# Nanobody mutants against the acyl-coenzyme A thioesterase THEM4

Target, THEM4: MDESKLSDDHFCFACGGRNRQGLRIRFEYPEPGRCRAVWTPEKRFQGWKGILHGGIISTLLDEALAHARGAEGRGAGEAAVTAEMTVRFKKPVQIGIPVVLEGRVVSARGRLIECLSTLRDGEGNELASASGKLVKCS

Starting nanobody, numbered sequentially along the chain: QVQLVESGGGLVRPGGSLRLSCAASGSSRRFDLMGWYRQAPGKQRELVARIAENGYTQYADSVKGRFTISRDNAKNAVYLQMNSLKPEDTAVYYCNATLLSPPITRYWGQGTQVTVSS

Structure prediction before any mutation:
């Protein structure tokens, strides 16, 4: 696959607006190197009764890593892919209760971009977090 | 100037019931979360129950099955029905309303005393 031709058709499972069955995360970019979204876990994404599936939590955190560079990282020739991610789960995430998802660039050296992401409740308590390494495709 | 006004506290015997009410004014937006916290003497304030705009609820383990939270989005009000009250439920109960839009903003009432005693 020619990675220089990666493109966004808005059907991403995580942030794609056209994908009505996806997570449909809506990010904002309060400052360079940061992204943020408020998101409510729906019942269809649960694992154990009333609790958000850990795989969905991992998807949220991975998407925040990807969005931390801002919208410019989604364009052709500027795409990056996650090469490595470590997730820590600290507290259960309850279905129906909105959470705050954030991502931040820690460093960028050549094609390697290191980012952090966090999922917090309305009191600011960390529910889960991730660190990741993204690699630019060109 | 968001203001939260609680009512419904008081003295009740063990096994009794109380209903707390809280109305919010001064906000042009609905709150993402509304709820009740409590603080007993010498202890940290703790979550009792919260309810999201969509009606989903969260309860402290110590009150599950005995307390029921509800909200009226049109009135910006939140309610806590407290049944089967125990002496350990004695505390000042605080209404909370939270906006999650950046920055996270939390508003508090002045508190209402609930005392469960023989």
């Amino acid at each position: 696959m020619d990675e220089s031709k990666l493109s966004d058709d808005h059907f991403c499972f995580a942030c794609g607006g056209r994908n009505r069955q996806g997570l449909r995360i809506r990010f904002e970019y309060p400052e360079p190197g940061r992204c943020r979204a408020v998101w409510t876990p729906e019942k269809r994404f649960q694992g154990w009764k009333g609790i958000l599936h850990g795989g969905i939590i991992s998807t949220l955190l991975d998407e925040a890593l990807a969005h931390a560079r801002g919208a410019e990282g989604r364009g052709a020739g500027e795409a990056a892919v996650t090469a490595e991610m470590t997730v820590r789960f600290k507290k259960p995430v309850q279905i129906g209760i909105p959470v705050v998802l954030e991502g931040r660039v820690v460093s960028a050296r050549g094609r390697l971009i290191e980012c952090l992401s966090t999922l917090r409740d309305g009191e600011g308590n960390e529910l889960a977090s991730a660190s990741g390494k993204l690699v630019k495709c060109s | 100037q968001v203001q939260l006004v609680e009512s419904g506290g008081g003295l009740v015997r063990p096994g009794g019931s109380l209903r707390l009410s809280c109305a919010a004014s001064g906000s042009s937006r609905r709150f993402d979360l509304m709820g009740w916290y409590r603080q007993a003497p010498g202890k940290q304030r703790e979550l009792v129950a919260r309810i999201a705009e969509n009606g989903y609820t969260q309860y402290a383990d110590s009150v599950k099955g005995r307390f029921t939270i509800s909200r009226d989005n049109a009135k910006n009000a939140v309610y806590l029905q407290m049944n089967s009250l125990k002496p350990e439920d004695t505390a000042v109960y605080y209404c909370n309303a939270t906006l999650l839009s950046p920055p996270i903003t939390r508003y508090w009432g002045q508190g209402t005393q609930v005392t469960v005693s023989s």

All structures and shifts in binding are computed predictions, and none has been checked by measurement.

1. Binder Leu33 (CDR1), which rests on target Pro98, changes to Val, and Ser101 (CDR3), which has no stable contact, to Ala. The model indicates greatly impaired binding, so the starting sequence remains the working design. Val33 still meets Pro98 and Ala101 gains no partner, leaving the loss unexplained by the contacts.

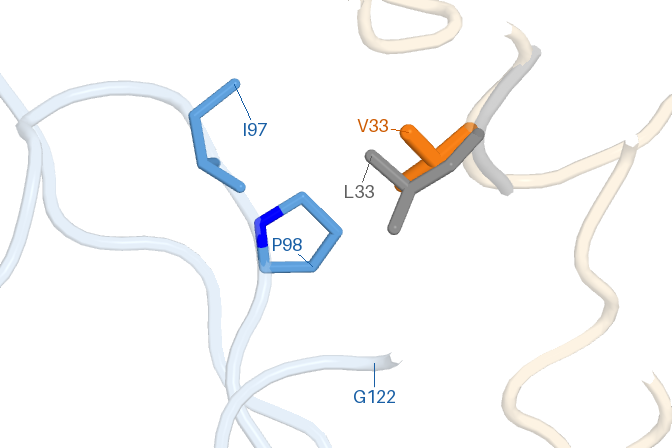
Leu33 to Val near target Ile97, Pro98 and Gly122, with the old side chain gray, the new one orange and target residues blue. In every panel, a dashed line is a polar contact in that particular model; the description keeps to bonds found in a majority of the models.

2. This mutant combines Tyr56 to Leu, Thr57 to Leu and Ile104 to Tyr. In CDR2, Tyr56 lies against target Ile95 and Gly96, and the Thr57 backbone hydrogen-bonds to target Gln94. Ile104 (CDR3) grazes target Val100, Asp121 and Gly122. The predicted classification is strongly affinity-reducing, and the mutant is dropped. No reliable complex emerges, so the responsible change is unknown.

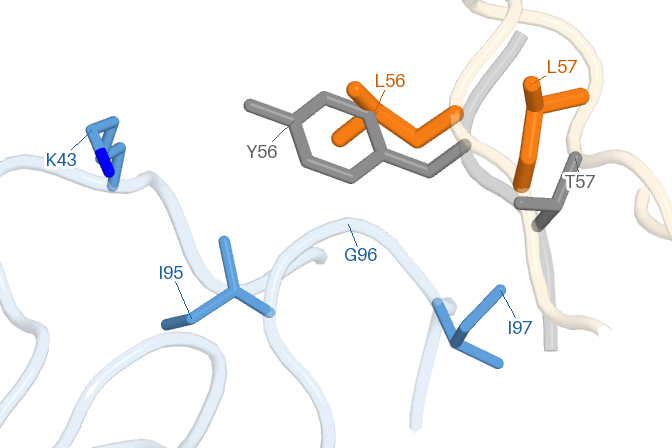
Tyr56 to Leu and Thr57 to Leu, with target Lys43, Ile95, Gly96 and Ile97.

3. Binder Gln58 (CDR2), which contacts target Gln94 and Ile97, changes to Arg, and the peripheral Ile104 to Val. In the model, the pair likely disfavors complex formation by a wide margin and is discarded. The binding orientation becomes uncertain. A longer, charged side chain may fit poorly beside Ile97, though neither change is tested alone.

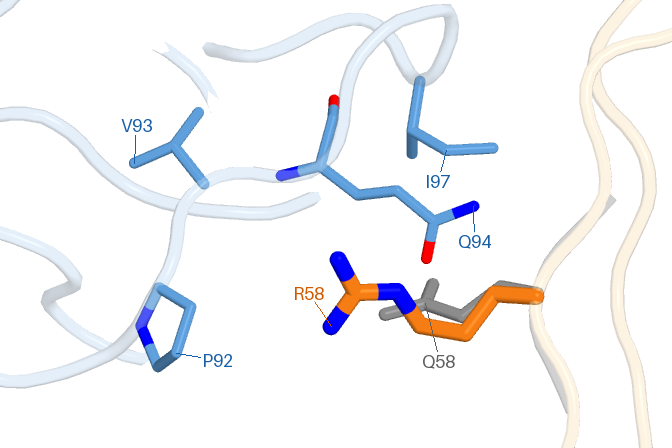
Gln58 to Arg, overlaid on the earlier pose, with target Pro92, Val93, Gln94 and Ile97.

4. Leu33 to Tyr alters the binder's contact with target Pro98, and Thr57 to Arg alters the residue whose backbone bonds to target Gln94. Predictions suggest these may render the binder far less potent at binding than the working design, which stands. The mutant has no dependable placement. Pro98 may suit leucine's particular shape, since the smaller valine also appears in a losing mutant.

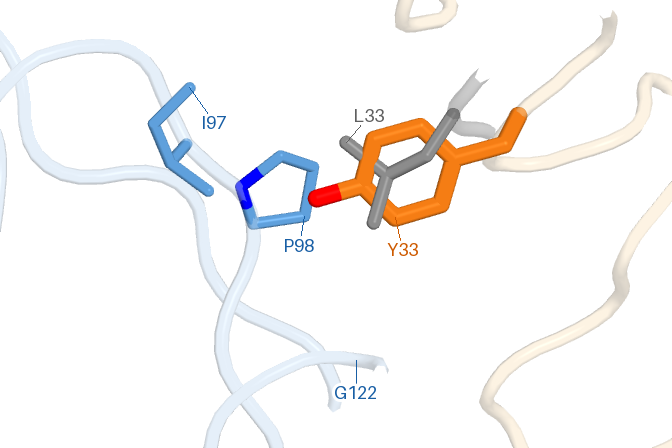
Leu33 to Tyr, with target Ile97, Pro98 and Gly122.

5. Binder Asn54 (CDR2), hydrogen-bonded to the backbone of target Gly96, changes to Tyr. Leu100 (CDR3), seated on target Val38, Pro98 and Val100, changes to Phe. Model output shows severely impaired binding, and neither change is kept. The complex cannot be placed with confidence. A rigid ring may fit this hydrophobic patch less well than leucine does.

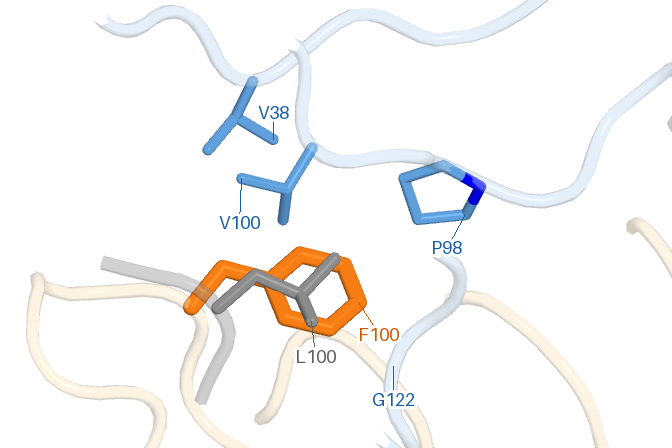
Leu100 to Phe, overlaid on the earlier pose, with target Val38, Pro98, Val100 and Gly122.

6. The changes are Arg50 to His (CDR2), Tyr56 to Phe and Arg106 to Tyr (CDR3). Arg50 forms a salt bridge with target Glu123, Arg106 leans on that same glutamate, and Tyr56 covers target Ile95 and Gly96. The mutant is computed to be strongly affinity-reducing and is set aside. Its pose is unresolved, but removing both positive charges beside Glu123 is a plausible cause.

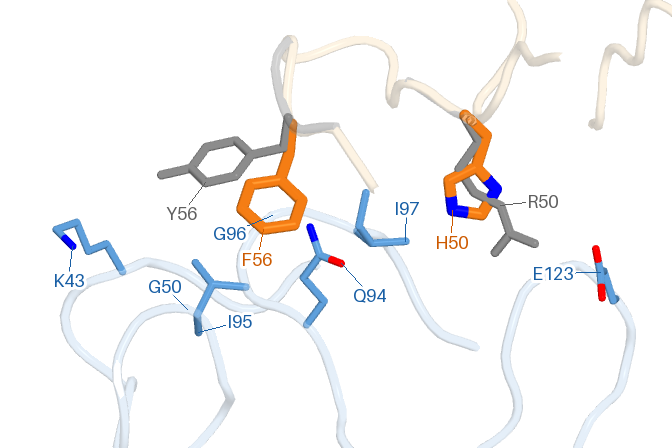
Tyr56 to Phe and Arg50 to His, overlaid on the earlier pose, with target residues including Ile95, Gly96 and Glu123.

7. Tyr56 to Leu, beside target Ile95 and Gly96, accompanies Leu100 to Arg on the target's hydrophobic patch and Ser101 to Thr at a position without a stable partner. The combination is predicted to disfavor complex formation heavily and is not retained. No trustworthy pose results. Placing a charge against target Val38, Pro98 and Val100 is probably costly.

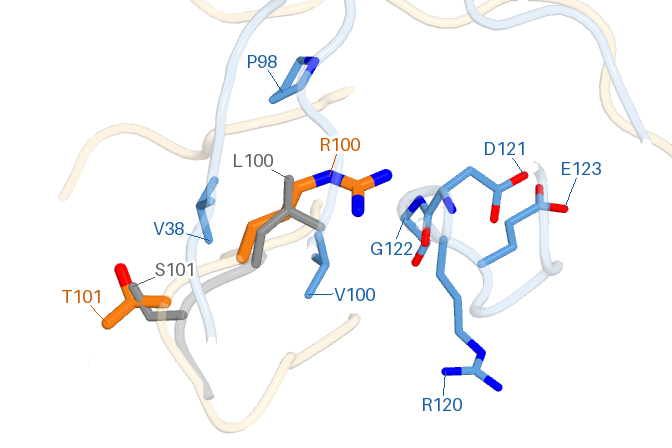
Leu100 to Arg and Ser101 to Thr, overlaid on the earlier pose, with target residues including Val38, Pro98 and Val100.

8. The same two contact sites change through Tyr56 to Ile and Leu100 to Tyr. By prediction, this may leave the binder much less potent at binding, and the working design is unchanged. The model settles on no clear orientation. As with phenylalanine, ring bulk at binder position 100 is a possible cause.

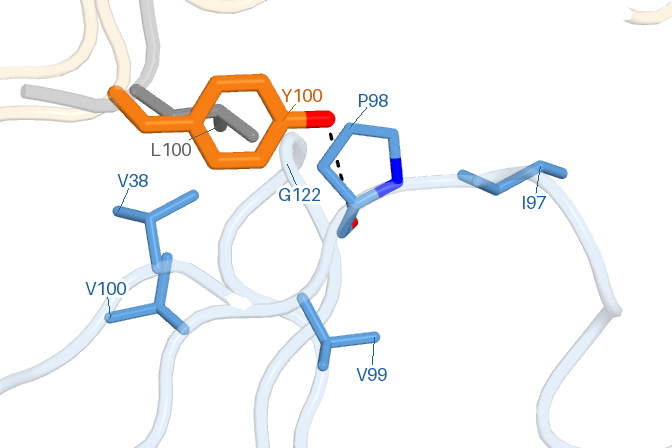
Leu100 to Tyr, with target residues including Val38, Pro98 and Val100.

9. Binder Leu33, on target Pro98, changes to Trp, the unpartnered Ser101 to Asp, and Arg106, against target Glu123, to Tyr. Modelled binding is greatly impaired, and the mutant is discarded. Without a credible complex the cause is open, although tryptophan may be too large for the Pro98 contact.

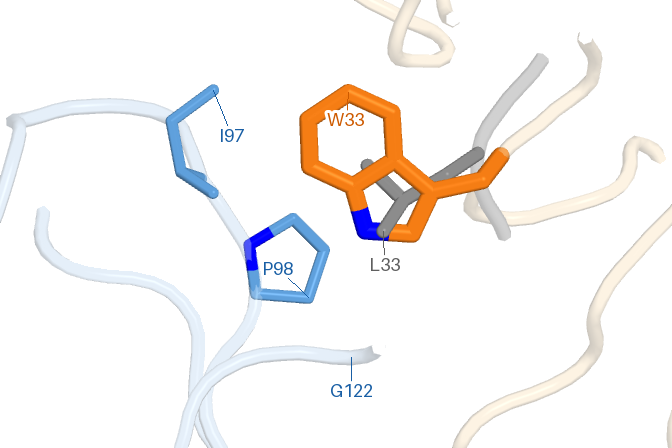
Leu33 to Trp, with target Ile97, Pro98 and Gly122.

10. In CDR3, Pro102, which touches target Glu28 and Arg36, changes to Asp, and Arg106, beside target Glu123, to His. The predicted classification is affinity-enhancing, and this mutant becomes the working design. Asp102 forms a salt bridge with target Arg34 and contacts Arg36, despite the nearby like charge of target Glu102. His106 hydrogen-bonds to the backbone of target Gly122. Binder Ser101 gains a backbone hydrogen bond to Arg36, and Ile104 settles against Gly122. An acid facing the target's arginines plausibly helps, though its share is not isolated.

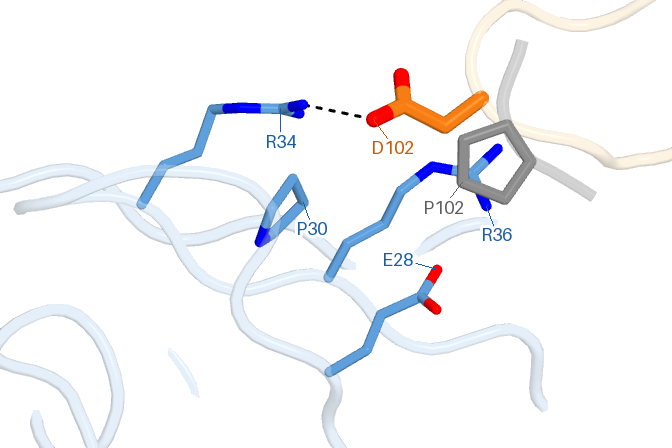
Pro102 to Asp, with target Glu28, Pro30, Arg34 and Arg36.

11. This mutant carries Tyr56 to Gly, Ser101 to Arg and His106 to Arg. The old residues, respectively, contact target Ile95 and Gly96, bond through the backbone to target Arg36, and bond to target Gly122. The set likely favors complex formation, according to the model, and is carried forward. Gly56 only brushes Gly96 and Ile97, Arg101 keeps the backbone bond, and Arg106 forms a salt bridge with target Glu123. Binder Arg50 and Ile104 gain contacts with target Ile97 and Val100, while Asn54 and Gln58 lose hydrogen bonds to target Gly96 and Gln94. The added charge pairing and packing may outweigh those losses.

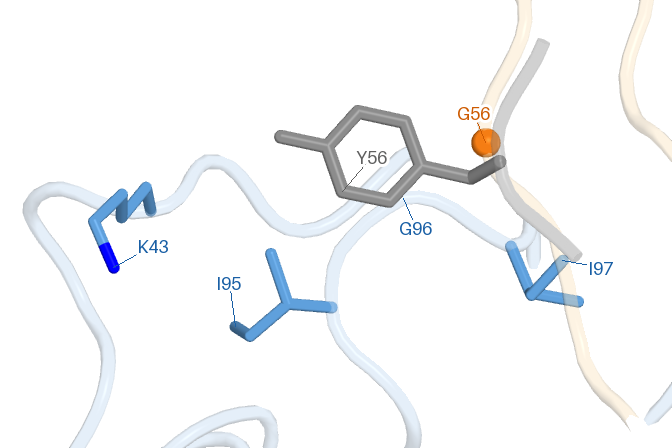
Tyr56 to Gly, with target Lys43, Ile95, Gly96 and Ile97.

12. Three CDR3 residues change: Thr98 to Lys, Arg101 to Glu and Asp102 to Tyr. Thr98 skims target Gly122, Arg101 bonds through its backbone to target Arg36, and Asp102 pairs with target Arg34. These are predicted to render the binder far less potent at binding than the working design and are dropped. No reliable arrangement is found. Losing the acid that faces Arg34 may contribute, as may the charge reversal at binder position 101.

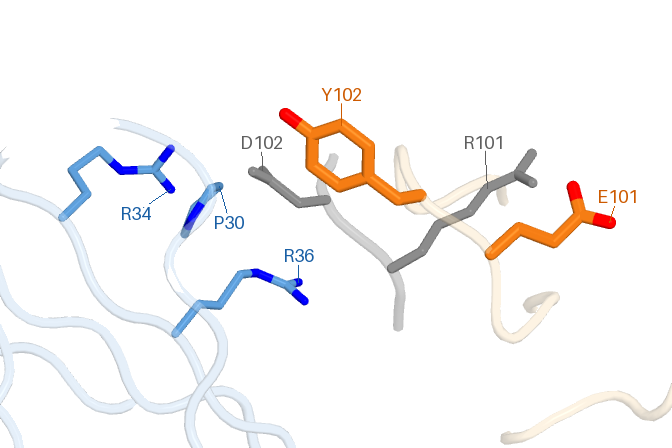
Asp102 to Tyr and Arg101 to Glu, overlaid on the earlier pose, with target Pro30, Arg34 and Arg36.

13. Binder Asp102, the partner of target Arg34, reverts to Pro, and Pro103, which has no lasting contact, changes to Glu. Model output shows improved binding, making this the working design. Glu103 forms salt bridges with both target Arg34 and Arg36, although target Glu102 is close. The backbone bond to Arg36 passes from binder Arg101 to Pro102, and Arg101 now pairs with target Glu28 and contacts Val38. A longer acid one position along seems to match these charges better.

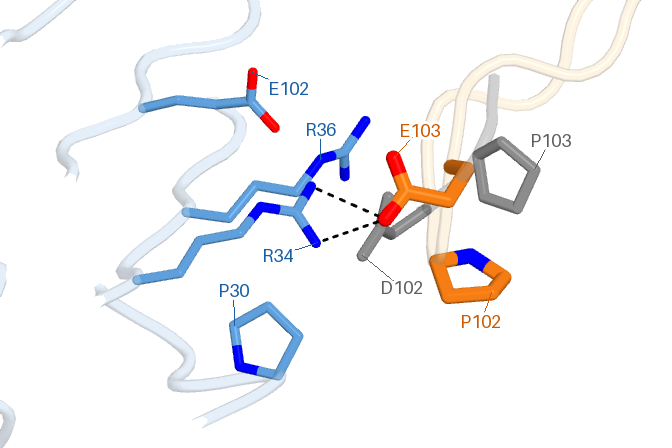
Asp102 to Pro and Pro103 to Glu, with target Pro30, Arg34, Arg36 and Glu102.

14. Binder Asn54, now only glancing target Thr40 and Gly96, changes to Gly, and Arg106, salt-bridged to target Glu123, to Leu. The mutant is computed to be roughly affinity-neutral, and the working design stands. Gly54 has no stable contact, and Leu106 merely grazes Gly122 and Glu123. The Arg106 salt bridge appears dispensable, perhaps because binder Arg50 also serves Glu123.

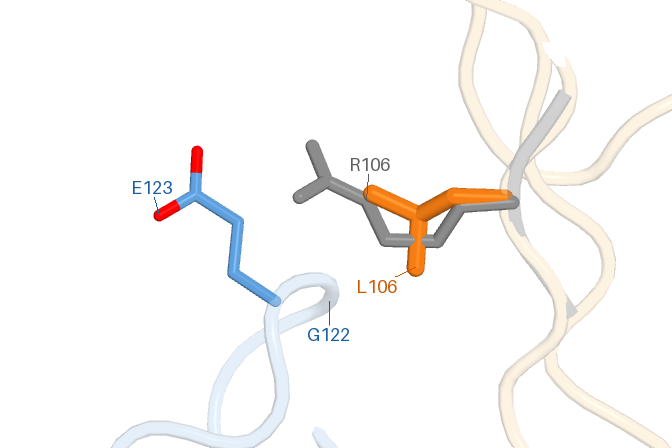
Arg106 to Leu, with target Gly122 and Glu123.

15. Binder Ala52 (CDR2), marginally touching target Gly96 and Pro98, changes to Ile. Leu100, which sits on the hydrophobic patch and bonds through its backbone to target Arg36, changes to Val. The pair is expected to disfavor complex formation strongly and is discarded. The pose is again uncertain. Valine may be too short to span the patch, or isoleucine may crowd Pro98.

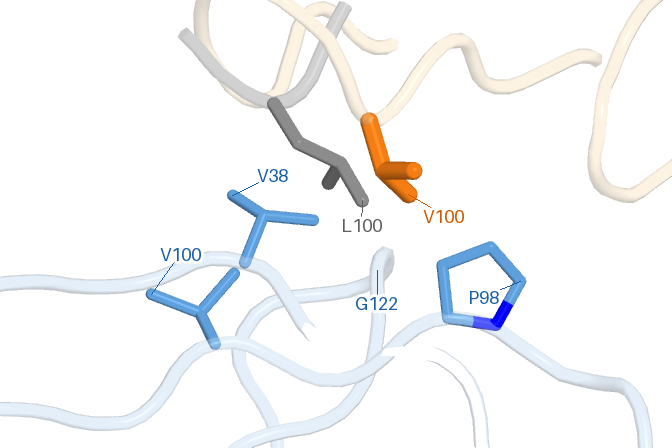
Leu100 to Val, with target Val38, Pro98, Val100 and Gly122.

Mutant 13 is the best design overall, with a confidently modelled interface and far better predicted binding than the start. Its net changes are Tyr56 to Gly, Ser101 to Arg and Pro103 to Glu.

Final sequence: QVQLVESGGGLVRPGGSLRLSCAASGSSRRFDLMGWYRQAPGKQRELVARIAENGGTQYADSVKGRFTISRDNAKNAVYLQMNSLKPEDTAVYYCNATLLRPEITRYWGQGTQVTVSS

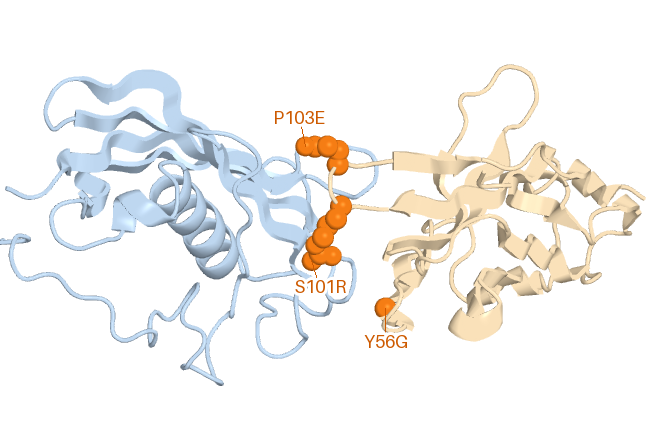
The final complex, with the target pale blue, the binder pale orange and side chains that differ from the start as orange spheres.

The predictions favor a hydrophobic center bordered by complementary charges. Binder Leu100 covers target Val38, Pro98 and Val100, supported by Leu33 on Pro98 and Ile104 on Val100 and Gly122. In CDR3, they favor an acid for the target's strand residues Arg34 and Arg36, best supplied by Glu103, and an arginine at binder position 101 for target Glu28. The backbones of binder Leu100 and Pro102 also bond to Arg36.

Target Glu123 is met by binder Arg50 and a hydrogen bond from framework Tyr37, with Arg106 apparently optional. Binder Gln58 rests on target Gln94 and Ile97, while position 56 needs no large side chain. The predictions argue against replacing Leu33 or Leu100 with shorter or aromatic residues, putting a charge at binder position 100, or removing both arginines beside Glu123. Every mutant carries several changes, so these single-position preferences remain inferences.